# Shaping a nanobody against an archaeal DUF1801 protein

The target is a DUF1801 domain-containing protein from a Candidatus Poseidoniales archaeon, and the sequence shown may be a single domain of it.

Target sequence: MVGRSPDCATVERMVHADRRPRRVMANLKKVQSGESIDEWMDRIPQPQQASLRWLRSLLHGVEGLHETVKWAHPCYAYNGLDLFSLTWSKGHVNLQLWKGIHLENPFGVVEGTGKEARHIKVKNGQPRPEEAVITAIGSTVAMVDSGEA

Starting nanobody: QVQLVESGGSLVQPGGSLRLSCAASGRTSEIAVIGWFRQAPGKEREFVAAIRLKSGSTNYADSAKGRFTLSRDNTKNTVYLQMNSLKPDDTAVYYCAASPVRIKGVPEPYFLYWGQGTQVTVSS

In silico complex, binder last:
């Protein structure tokens, strides 16, 4: 976005322009080049932002997880293995579980059809699946510690 | 899938000592942290002490430091809380709790498994 000094003609064009920016090509759900996770989080709409902050807070409380940006999202590694990431969409946010195929699903909320990856959705306006999320995080780390994953 | 059973709660005089036990059963290989919390009548439940089972490292609330000691029985899934120099303010129901995840500090939301509680009363 190159800065411009508005004049009467420029202002009129901006008022009548397509209400979406012409740079719709950028996927705004992704962390942009040079953008921190904090900056990415700050621009996410509610209620997804609150759900992501809740998930991030849980992940930050886990010993041995390292937060970075990978594949344009917050990613959490343990002992050099990428285990979790955070994504969002219009109706929910996801805790991505990169080793999710190995998890038991005692609460029925682990979803997905990928080769190994699964996710837990935190749906807008629904109760947070706190017990399921904490259990999935703990089981994943335990599997890595035991050598099963 | 994890069950926790506390024992050892009793009536004791100020300045006395008491040892609480927490026996874990079930899928105990998935437990990363065992901790103790307490709740006095009319108060919020508060953290007392926790031990990380893999490393053996411990955390204590300020009110417990220097008076309470956590230990673990290596041959049983049992954690002990030795409480010395007890004060009337220590009167509470003491709960054993466990987390499947190693956590920084001891935030209560990570503790998914809870025992029934054991009453400790410090009174003359």
């Amino acid at each position: 976005m190159v800065g411009r000094s508005p004049d009467c003609a420029t202002v009129e064009r901006m008022v009548h322009a397509d209400r979406r920016p012409r740079r719709v090509m950028a996927n705004l759900k992704k962390v942009q080049s040079g953008e921190s996770i904090d900056e990415w989080m700050d621009r996410i709409p509610q209620p997804q932002q609150a759900s992501l902050r809740w998930l991030r807070s849980l992940l930050h409380g886990v010993e041995g997880l390292h937060e970075t940006v990978k594949w344009a999202h917050p990613c959490y590694a343990y002992n050099g293995l990428d285990l979790f990431s955070l994504t969002w969409s219009k109706g929910h946010v996801n805790l991505q579980l990169w080793k999710g195929i190995h998890l038991e699903n005692p609460f029925g909320v682990v979803e997905g059809t990928g080769k190994e990856a699964r996710h837990i959705k935190v749906k807008n306006g629904q109760p947070r699946p706190e017990e399921a999320v904490i259990t999935a995080i703990g089981s994943t780390v335990a599997m890595v510690d035991s050598g099963e994953a | 899938q994890v069950q926790l059973v506390e024992s050892g709660g009793s009536l004791v005089q100020p300045g006395g000592s008491l040892r609480l036990s927490c026996a874990a059963s079930g899928r105990t290989s998935e437990i990363a942290v065992i901790g103790w919390f307490r709740q006095a009548p009319g108060k919020e439940r508060e953290f007392v002490a926790a031990i990380r089972l893999k490393s053996g490292s411990t955390n204590y609330a300020d009110s417990a430091k220097g008076r309470f000691t956590l230990s673990r029985d290596n041959t049983k899934n049992t954690v002990y809380l030795q409480m010395n120099s007890l004060k009337p303010d220590d009167t509470a129901v003491y709960y054993c709790a466990a987390s499947p995840v190693r956590i920084k500090g001891v935030p209560e939301p990570y503790f998914l498994y809870w025992g029934q509680g054991t009453q400790v009363t410090v009174s003359s």

Numbering runs sequentially along each chain, without an antibody scheme. All structures and binding outcomes here are computed, not measured.

The site is mostly helical. One target stretch runs from Ser57 through Gly61 into a loop carrying Val62 and Glu63, and another spans Glu130 to Gly138. Its hydrophobic side chains, including Leu58, Ile134 and Ile137, are accompanied by acids such as Glu104 and Asp145. The nanobody meets this surface mainly through CDR3, with salt bridges from CDR1 and CDR2 as well.

Each trial alters the parent sequence, meaning the best design so far.

## Trial 1: V101G

We record V101G, and predicted affinity for the target falls sharply. In the parent, Val101 of CDR3 packs against the target's Val62, Ile137 and Gly138. With glycine there, no reliable pose emerges. Removing the side chain probably uncovers a hydrophobic patch and loosens the loop, so we keep valine.

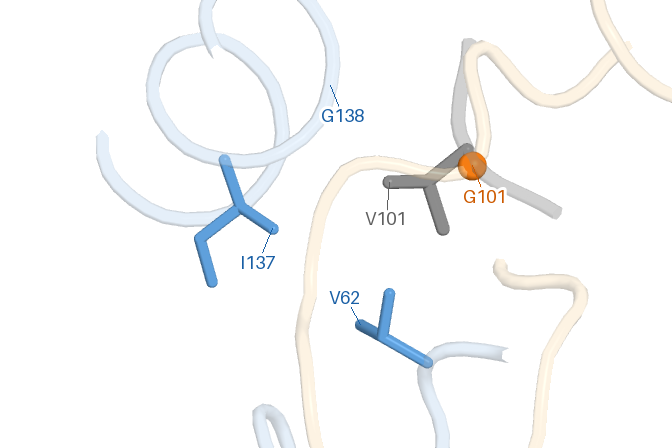
V101G laid onto the parent's pose near target Val62, Ile137 and Gly138, with the old side chain gray, the new residue orange and target residues blue. The close-ups each come from a single predicted structure, whose polar contacts are dashed; some don't hold up in repeat predictions, and the text doesn't count them.

## Trial 2: Y110G

If we introduce Y110G, we see much looser predicted binding. Tyr110, also in CDR3, rests on the target's Leu58 and Gly61 and hydrogen-bonds to the backbone of Ser57 and Leu58. Glycine offers neither a ring nor a hydroxyl, which may be why the complex cannot be modelled with confidence. Tyrosine stays.

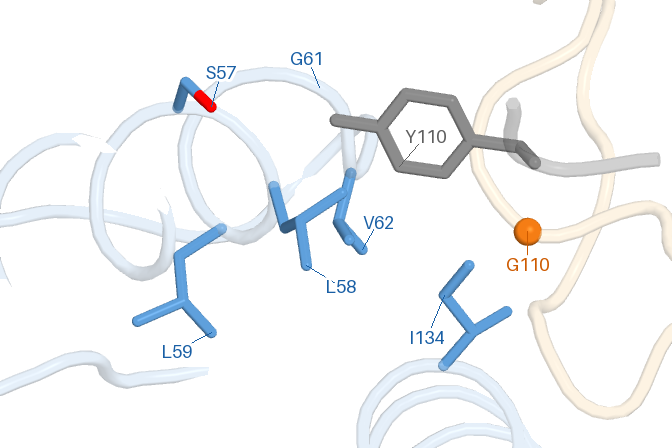
Y110G beside target Ser57, Leu58, Gly61 and Val62.

## Trial 3: I103L+L112E

In simulations of the complex, I103L+L112E binds far less favorably than the parent sequence. Within CDR3, Ile103 only grazes target residues Gly61 to Glu63, while Leu112 packs against Glu131, Ile134 and Thr135. The variant has no dependable pose. A new carboxylate beside the target's Glu131 could be repelled, but either change might be responsible, and both are dropped.

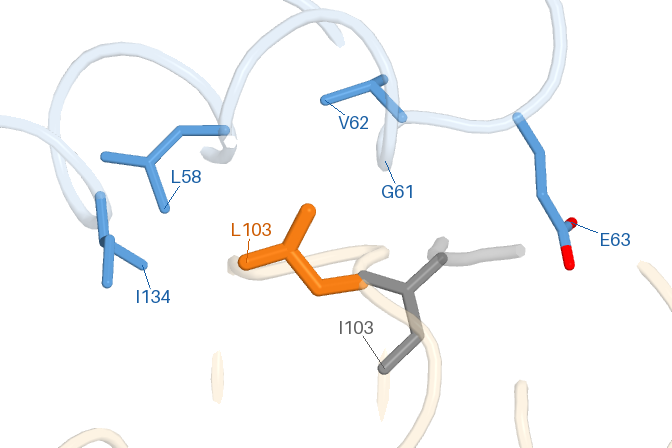
I103L near target Gly61, Val62 and Glu63.

## Trial 4: Y110F+L112R

Of the parent sequence and Y110F+L112R, the better predicted binder is the parent. Lacking a hydroxyl, Phe110 gives up the backbone hydrogen bonds and packs on the target's Leu58, Val62, Ile134 and Ile137. Arg112 retains only Thr135 from leucine's partners.

The pose shifts, and the binder loses Arg27's salt bridge to target Glu104 and Lys104's packing on His60. We cannot divide the cost between the changes, and neither is kept.

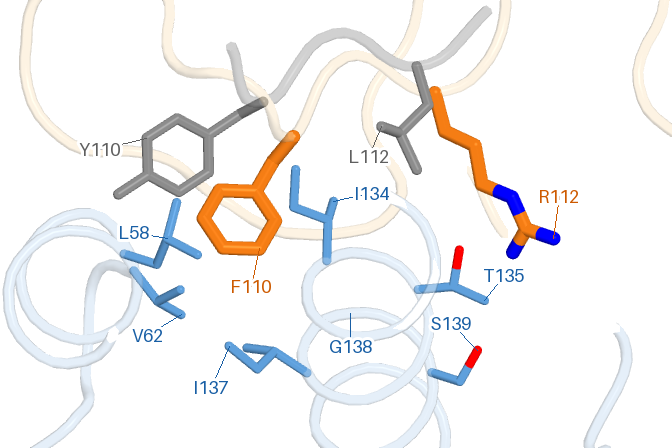
Y110F+L112R among target Leu58, Val62, Ile134, Thr135 and Ile137.

## Trial 5: R52K

The R52K variant is predicted to be a stronger binder than the parent sequence. In CDR2, Arg52 packs against the target's Glu63 and forms a salt bridge with it. Lysine preserves the bridge without the packing. Its smaller charged tip may fit more easily, though the contacts alone do not explain the gain. R52K is carried forward.

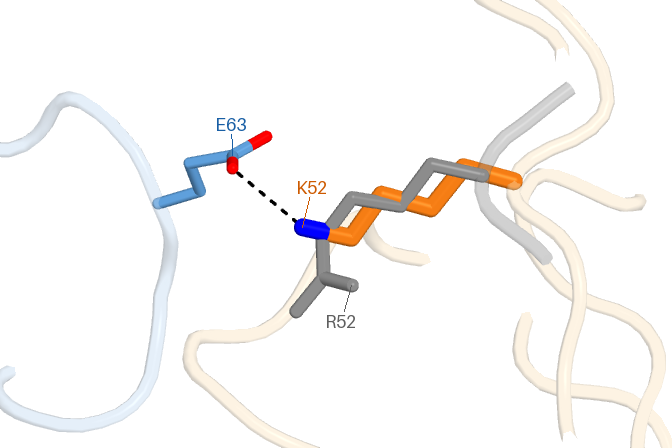
R52K beside target Glu63.

## Trial 6: I103P

We record I103P, and predicted affinity improves. Like isoleucine, proline makes only glancing contact around the target's Gly61 and Glu63, now brushing Val62 too. Nearby, binder Val101 picks up packing on Ile137, which the current parent lacks. Proline's ring restricts the backbone, so it may hold CDR3 in a shape that suits the site. I103P joins the parent sequence.

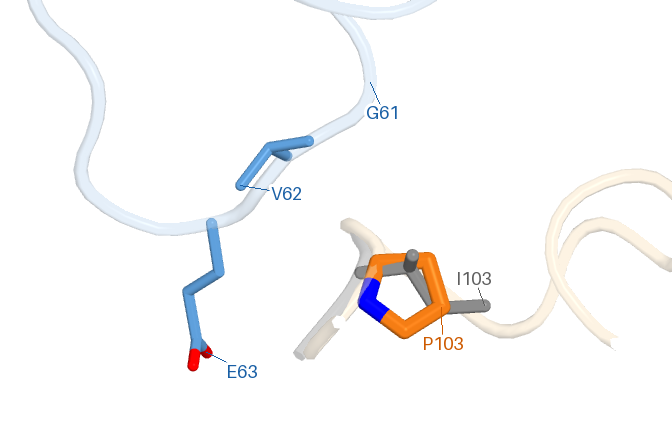
I103P near target Gly61, Val62 and Glu63.

## Trial 7: R27Y

If we introduce R27Y, predicted binding holds about steady. Arg27 of CDR1 forms a salt bridge with the target's Glu104, whereas tyrosine finds no lasting partner. Binder Tyr110 also loses its hydrogen bonds to the Ser57 and Gly61 backbone. The bridge seems to contribute little, perhaps because water solvates these charges well. The parent is unchanged.

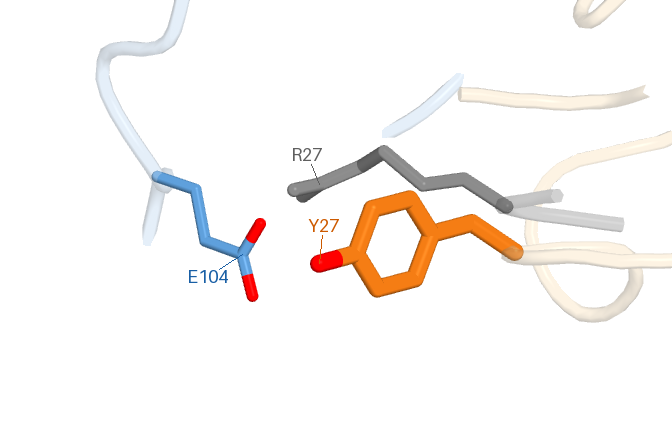
R27Y beside target Glu104.

## Trial 8: P103L

In simulations, the P103L variant binds far less favorably than the parent sequence. Leucine, like proline, scarcely meets the target, but binder Val101 loses its packing on Ile137 and Tyr110 its hydrogen bond to the Gly61 backbone.

Loop shape is a plausible explanation: proline constrains the backbone most, the original beta-branched isoleucine somewhat, and leucine least. Leucine here may also have contributed to the loss in trial 3. We retain proline.

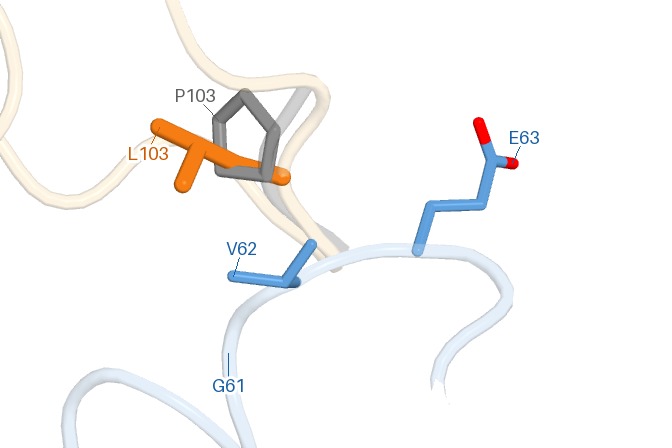
P103L near target Gly61, Val62 and Glu63.

## Trial 9: E30I+R102V

Between the parent sequence and E30I+R102V, neither is clearly the better predicted binder. In CDR1, Ile30 removes a negative charge near the target's Glu104 and lightly touches Thr135 and Ser139. In CDR3, Val102 gives up arginine's salt bridges to Glu63 and Asp145 and its hydrogen bond to Tyr78, but preserves the packing and backbone hydrogen bond with Glu63.

Elsewhere, binder Gln1 gains contact with target Phe107, and Tyr113 hydrogen-bonds to Glu131. Gains and losses may cancel, or all may be small. The pair is not adopted.

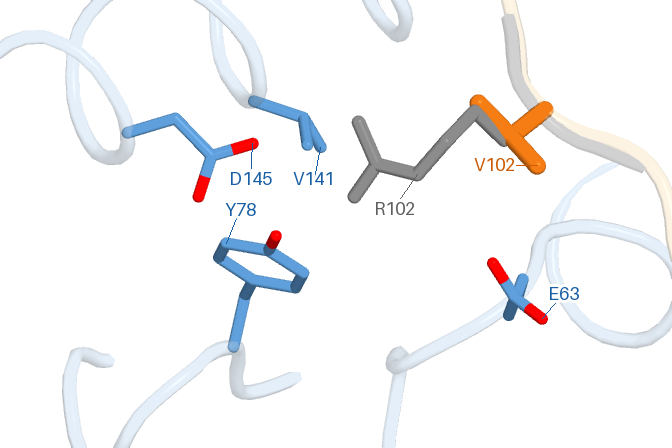
R102V with target Glu63, Tyr78, Val141 and Asp145.

## Trial 10: R102V+P109V

The R102V+P109V variant is predicted to bind more strongly than the parent sequence. Val102 again keeps the packing and backbone hydrogen bond with target Glu63 while shedding the salt bridges. Further along CDR3, Pro109 merely skims the target's Glu130 and Ile134, whereas Val109 packs on Glu130. Binder Tyr110 gains packing on Val62 and loses its hydrogen bonds to Ser57 and Gly61.

Closer packing may outweigh the lost polar contacts. Comparison with trial 9 points toward P109V, but neither change is tested alone. Both are carried forward.

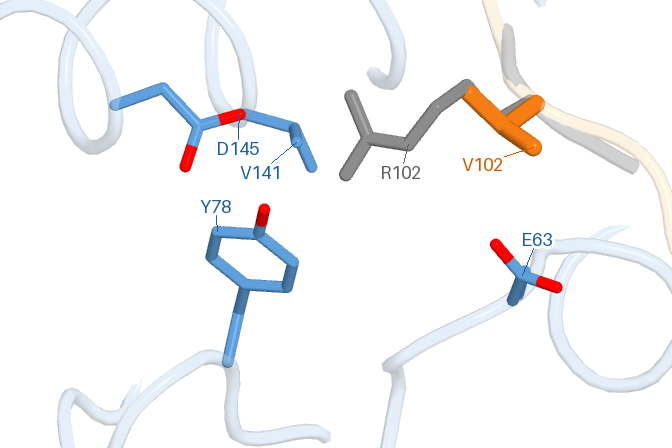
R102V among target Glu63, Tyr78, Val141 and Asp145.

## Trial 11: Y110I

We record Y110I, and predicted affinity drops steeply. Isoleucine still packs on the target's Leu58 and Gly61, but loses tyrosine's contacts with Val62 and Ile134 and its hydrogen bond to the Leu58 backbone. Binder Lys104 also lets go of His60 and Val62, and new contacts from Gln1 and Leu112 do not compensate. Hydrophobicity alone seems insufficient: this position appears to need tyrosine's reach and possibly its hydroxyl. Tyr110 remains.

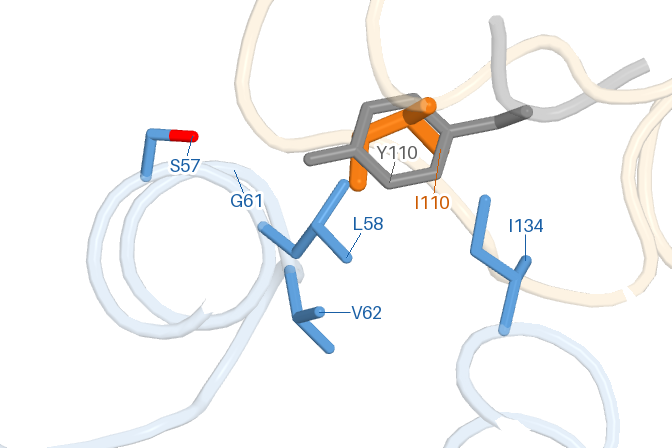
Y110I beside target Ser57, Leu58, Gly61, Val62 and Ile134.

## Trial 12: R27N

If we introduce R27N, we see essentially the same predicted binding. The short, neutral asparagine loses the salt bridge to target Glu104 and makes no persistent contact. Since tyrosine behaves similarly, this CDR1 position appears tolerant. With nothing gained, Arg27 stays.

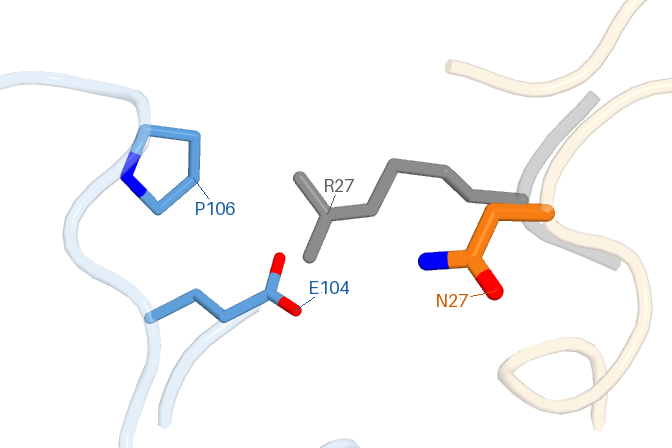
R27N near target Glu104 and Pro106.

## Trial 13: K104E

In simulations, K104E binds much less favorably than the parent sequence. The binder's Lys104, in CDR3, lies along target residues His60 to Glu63 and hydrogen-bonds to the His60 backbone. Glutamate keeps the backbone hydrogen bond with Gly61 and packs on Gly61 and Glu63, but loses His60 and Val62. Binder Val109 and Tyr110 lose packing too, although Tyr110 regains its bond to Ser57.

Glutamate's side chain cannot donate a hydrogen bond to a backbone carbonyl, and the target's Glu63 probably repels it. We keep lysine.

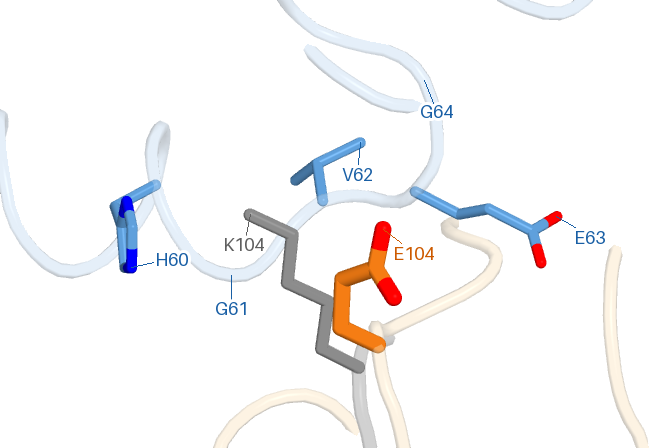
K104E along target His60, Gly61, Val62 and Glu63.

## Trial 14: P100N+K104Y

Of the parent sequence and P100N+K104Y, the parent is predicted to bind better. In CDR3, Asn100 trades proline's packing on target Ile134 for Gly138 and Ala142. Tyr104 maintains the contacts from Gly61 to Glu63 but, like glutamate, loses His60. Binder residues Glu30, Val101 and Val109 gain packing, while Leu112 leaves Glu131.

Losing His60 may matter in both variants at position 104, though P100N could also account for this result. Neither change is kept.

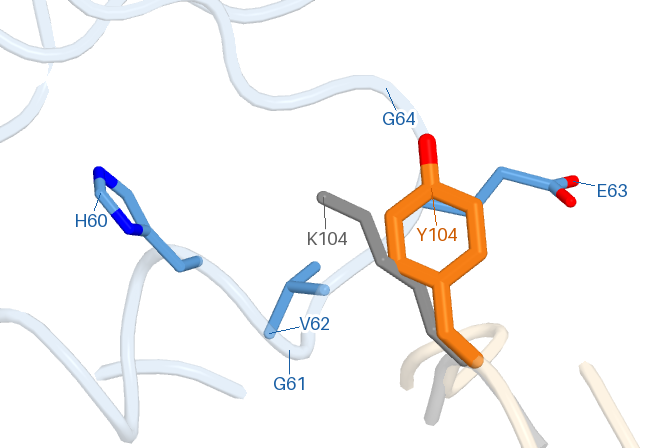
K104Y along target His60, Gly61, Val62 and Glu63.

## Trial 15: Y113I

The Y113I variant is about equal to the parent sequence in predicted binding. Tyr113, at the end of CDR3, only brushes the target's Thr135, and isoleucine makes no sustained contact. Binder Glu30 exchanges its proximity to target Glu104 for a hydrogen bond to Ser139, with no evident benefit. Position 113 looks peripheral, and the parent stands.

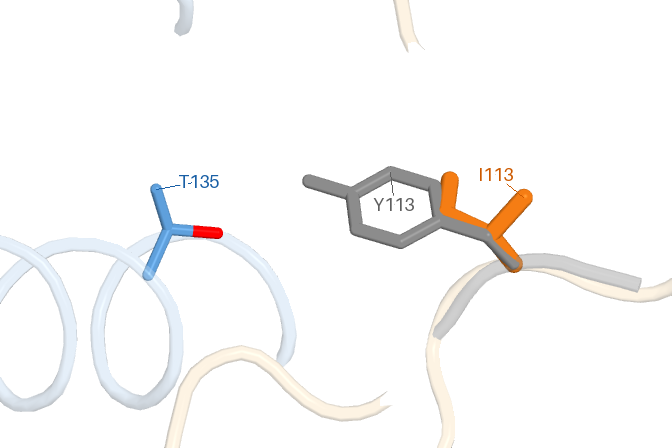
Y113I near target Thr135.

## The resulting design

The best design comes from trial 10 and carries R52K+R102V+I103P+P109V. It is predicted to bind far better than the starting nanobody, with a confidently modelled interface.

Final sequence: QVQLVESGGSLVQPGGSLRLSCAASGRTSEIAVIGWFRQAPGKEREFVAAIKLKSGSTNYADSAKGRFTLSRDNTKNTVYLQMNSLKPDDTAVYYCAASPVVPKGVPEVYFLYWGQGTQVTVSS

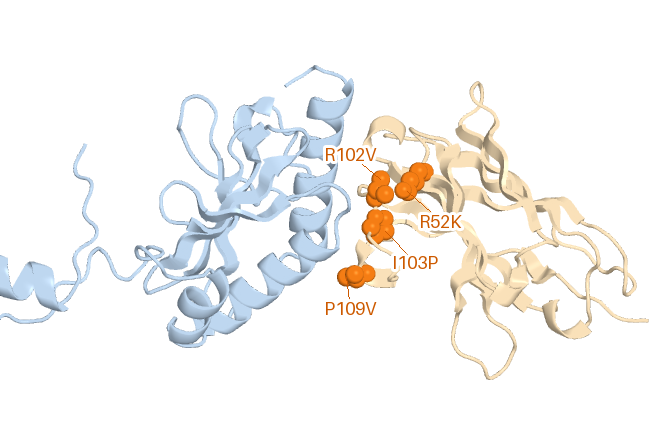
The whole final complex, with the target pale blue, the binder pale orange and side chains that differ from the start as orange spheres.

## What this target wants

The predictions favor an interface carried by the binder's CDR3. Position 101 suits a compact hydrophobic side chain against target Val62 and Ile137. Position 110 favors tyrosine, which reaches across Leu58, Gly61, Val62 and Ile134 while hydrogen-bonding to the backbone. Position 104 favors lysine, long enough to lie along the target and able to donate a hydrogen bond to His60's backbone.

In supporting roles, the predictions prefer proline at binder position 103, probably for loop shape, valines at 102 and 109 as a pair, and lysine at 52 facing target Glu63. Pro100 and Leu112, both against target Ile134, are reasonable to retain, although they are only replaced in combinations. Binder positions 27 and 113 tolerate the replacements tried, and not every salt bridge is needed.

The modelled results argue against glycine at binder position 101 or 110, isoleucine at 110, leucine at 103 and an acid at 104, and less certainly against a charge at 112.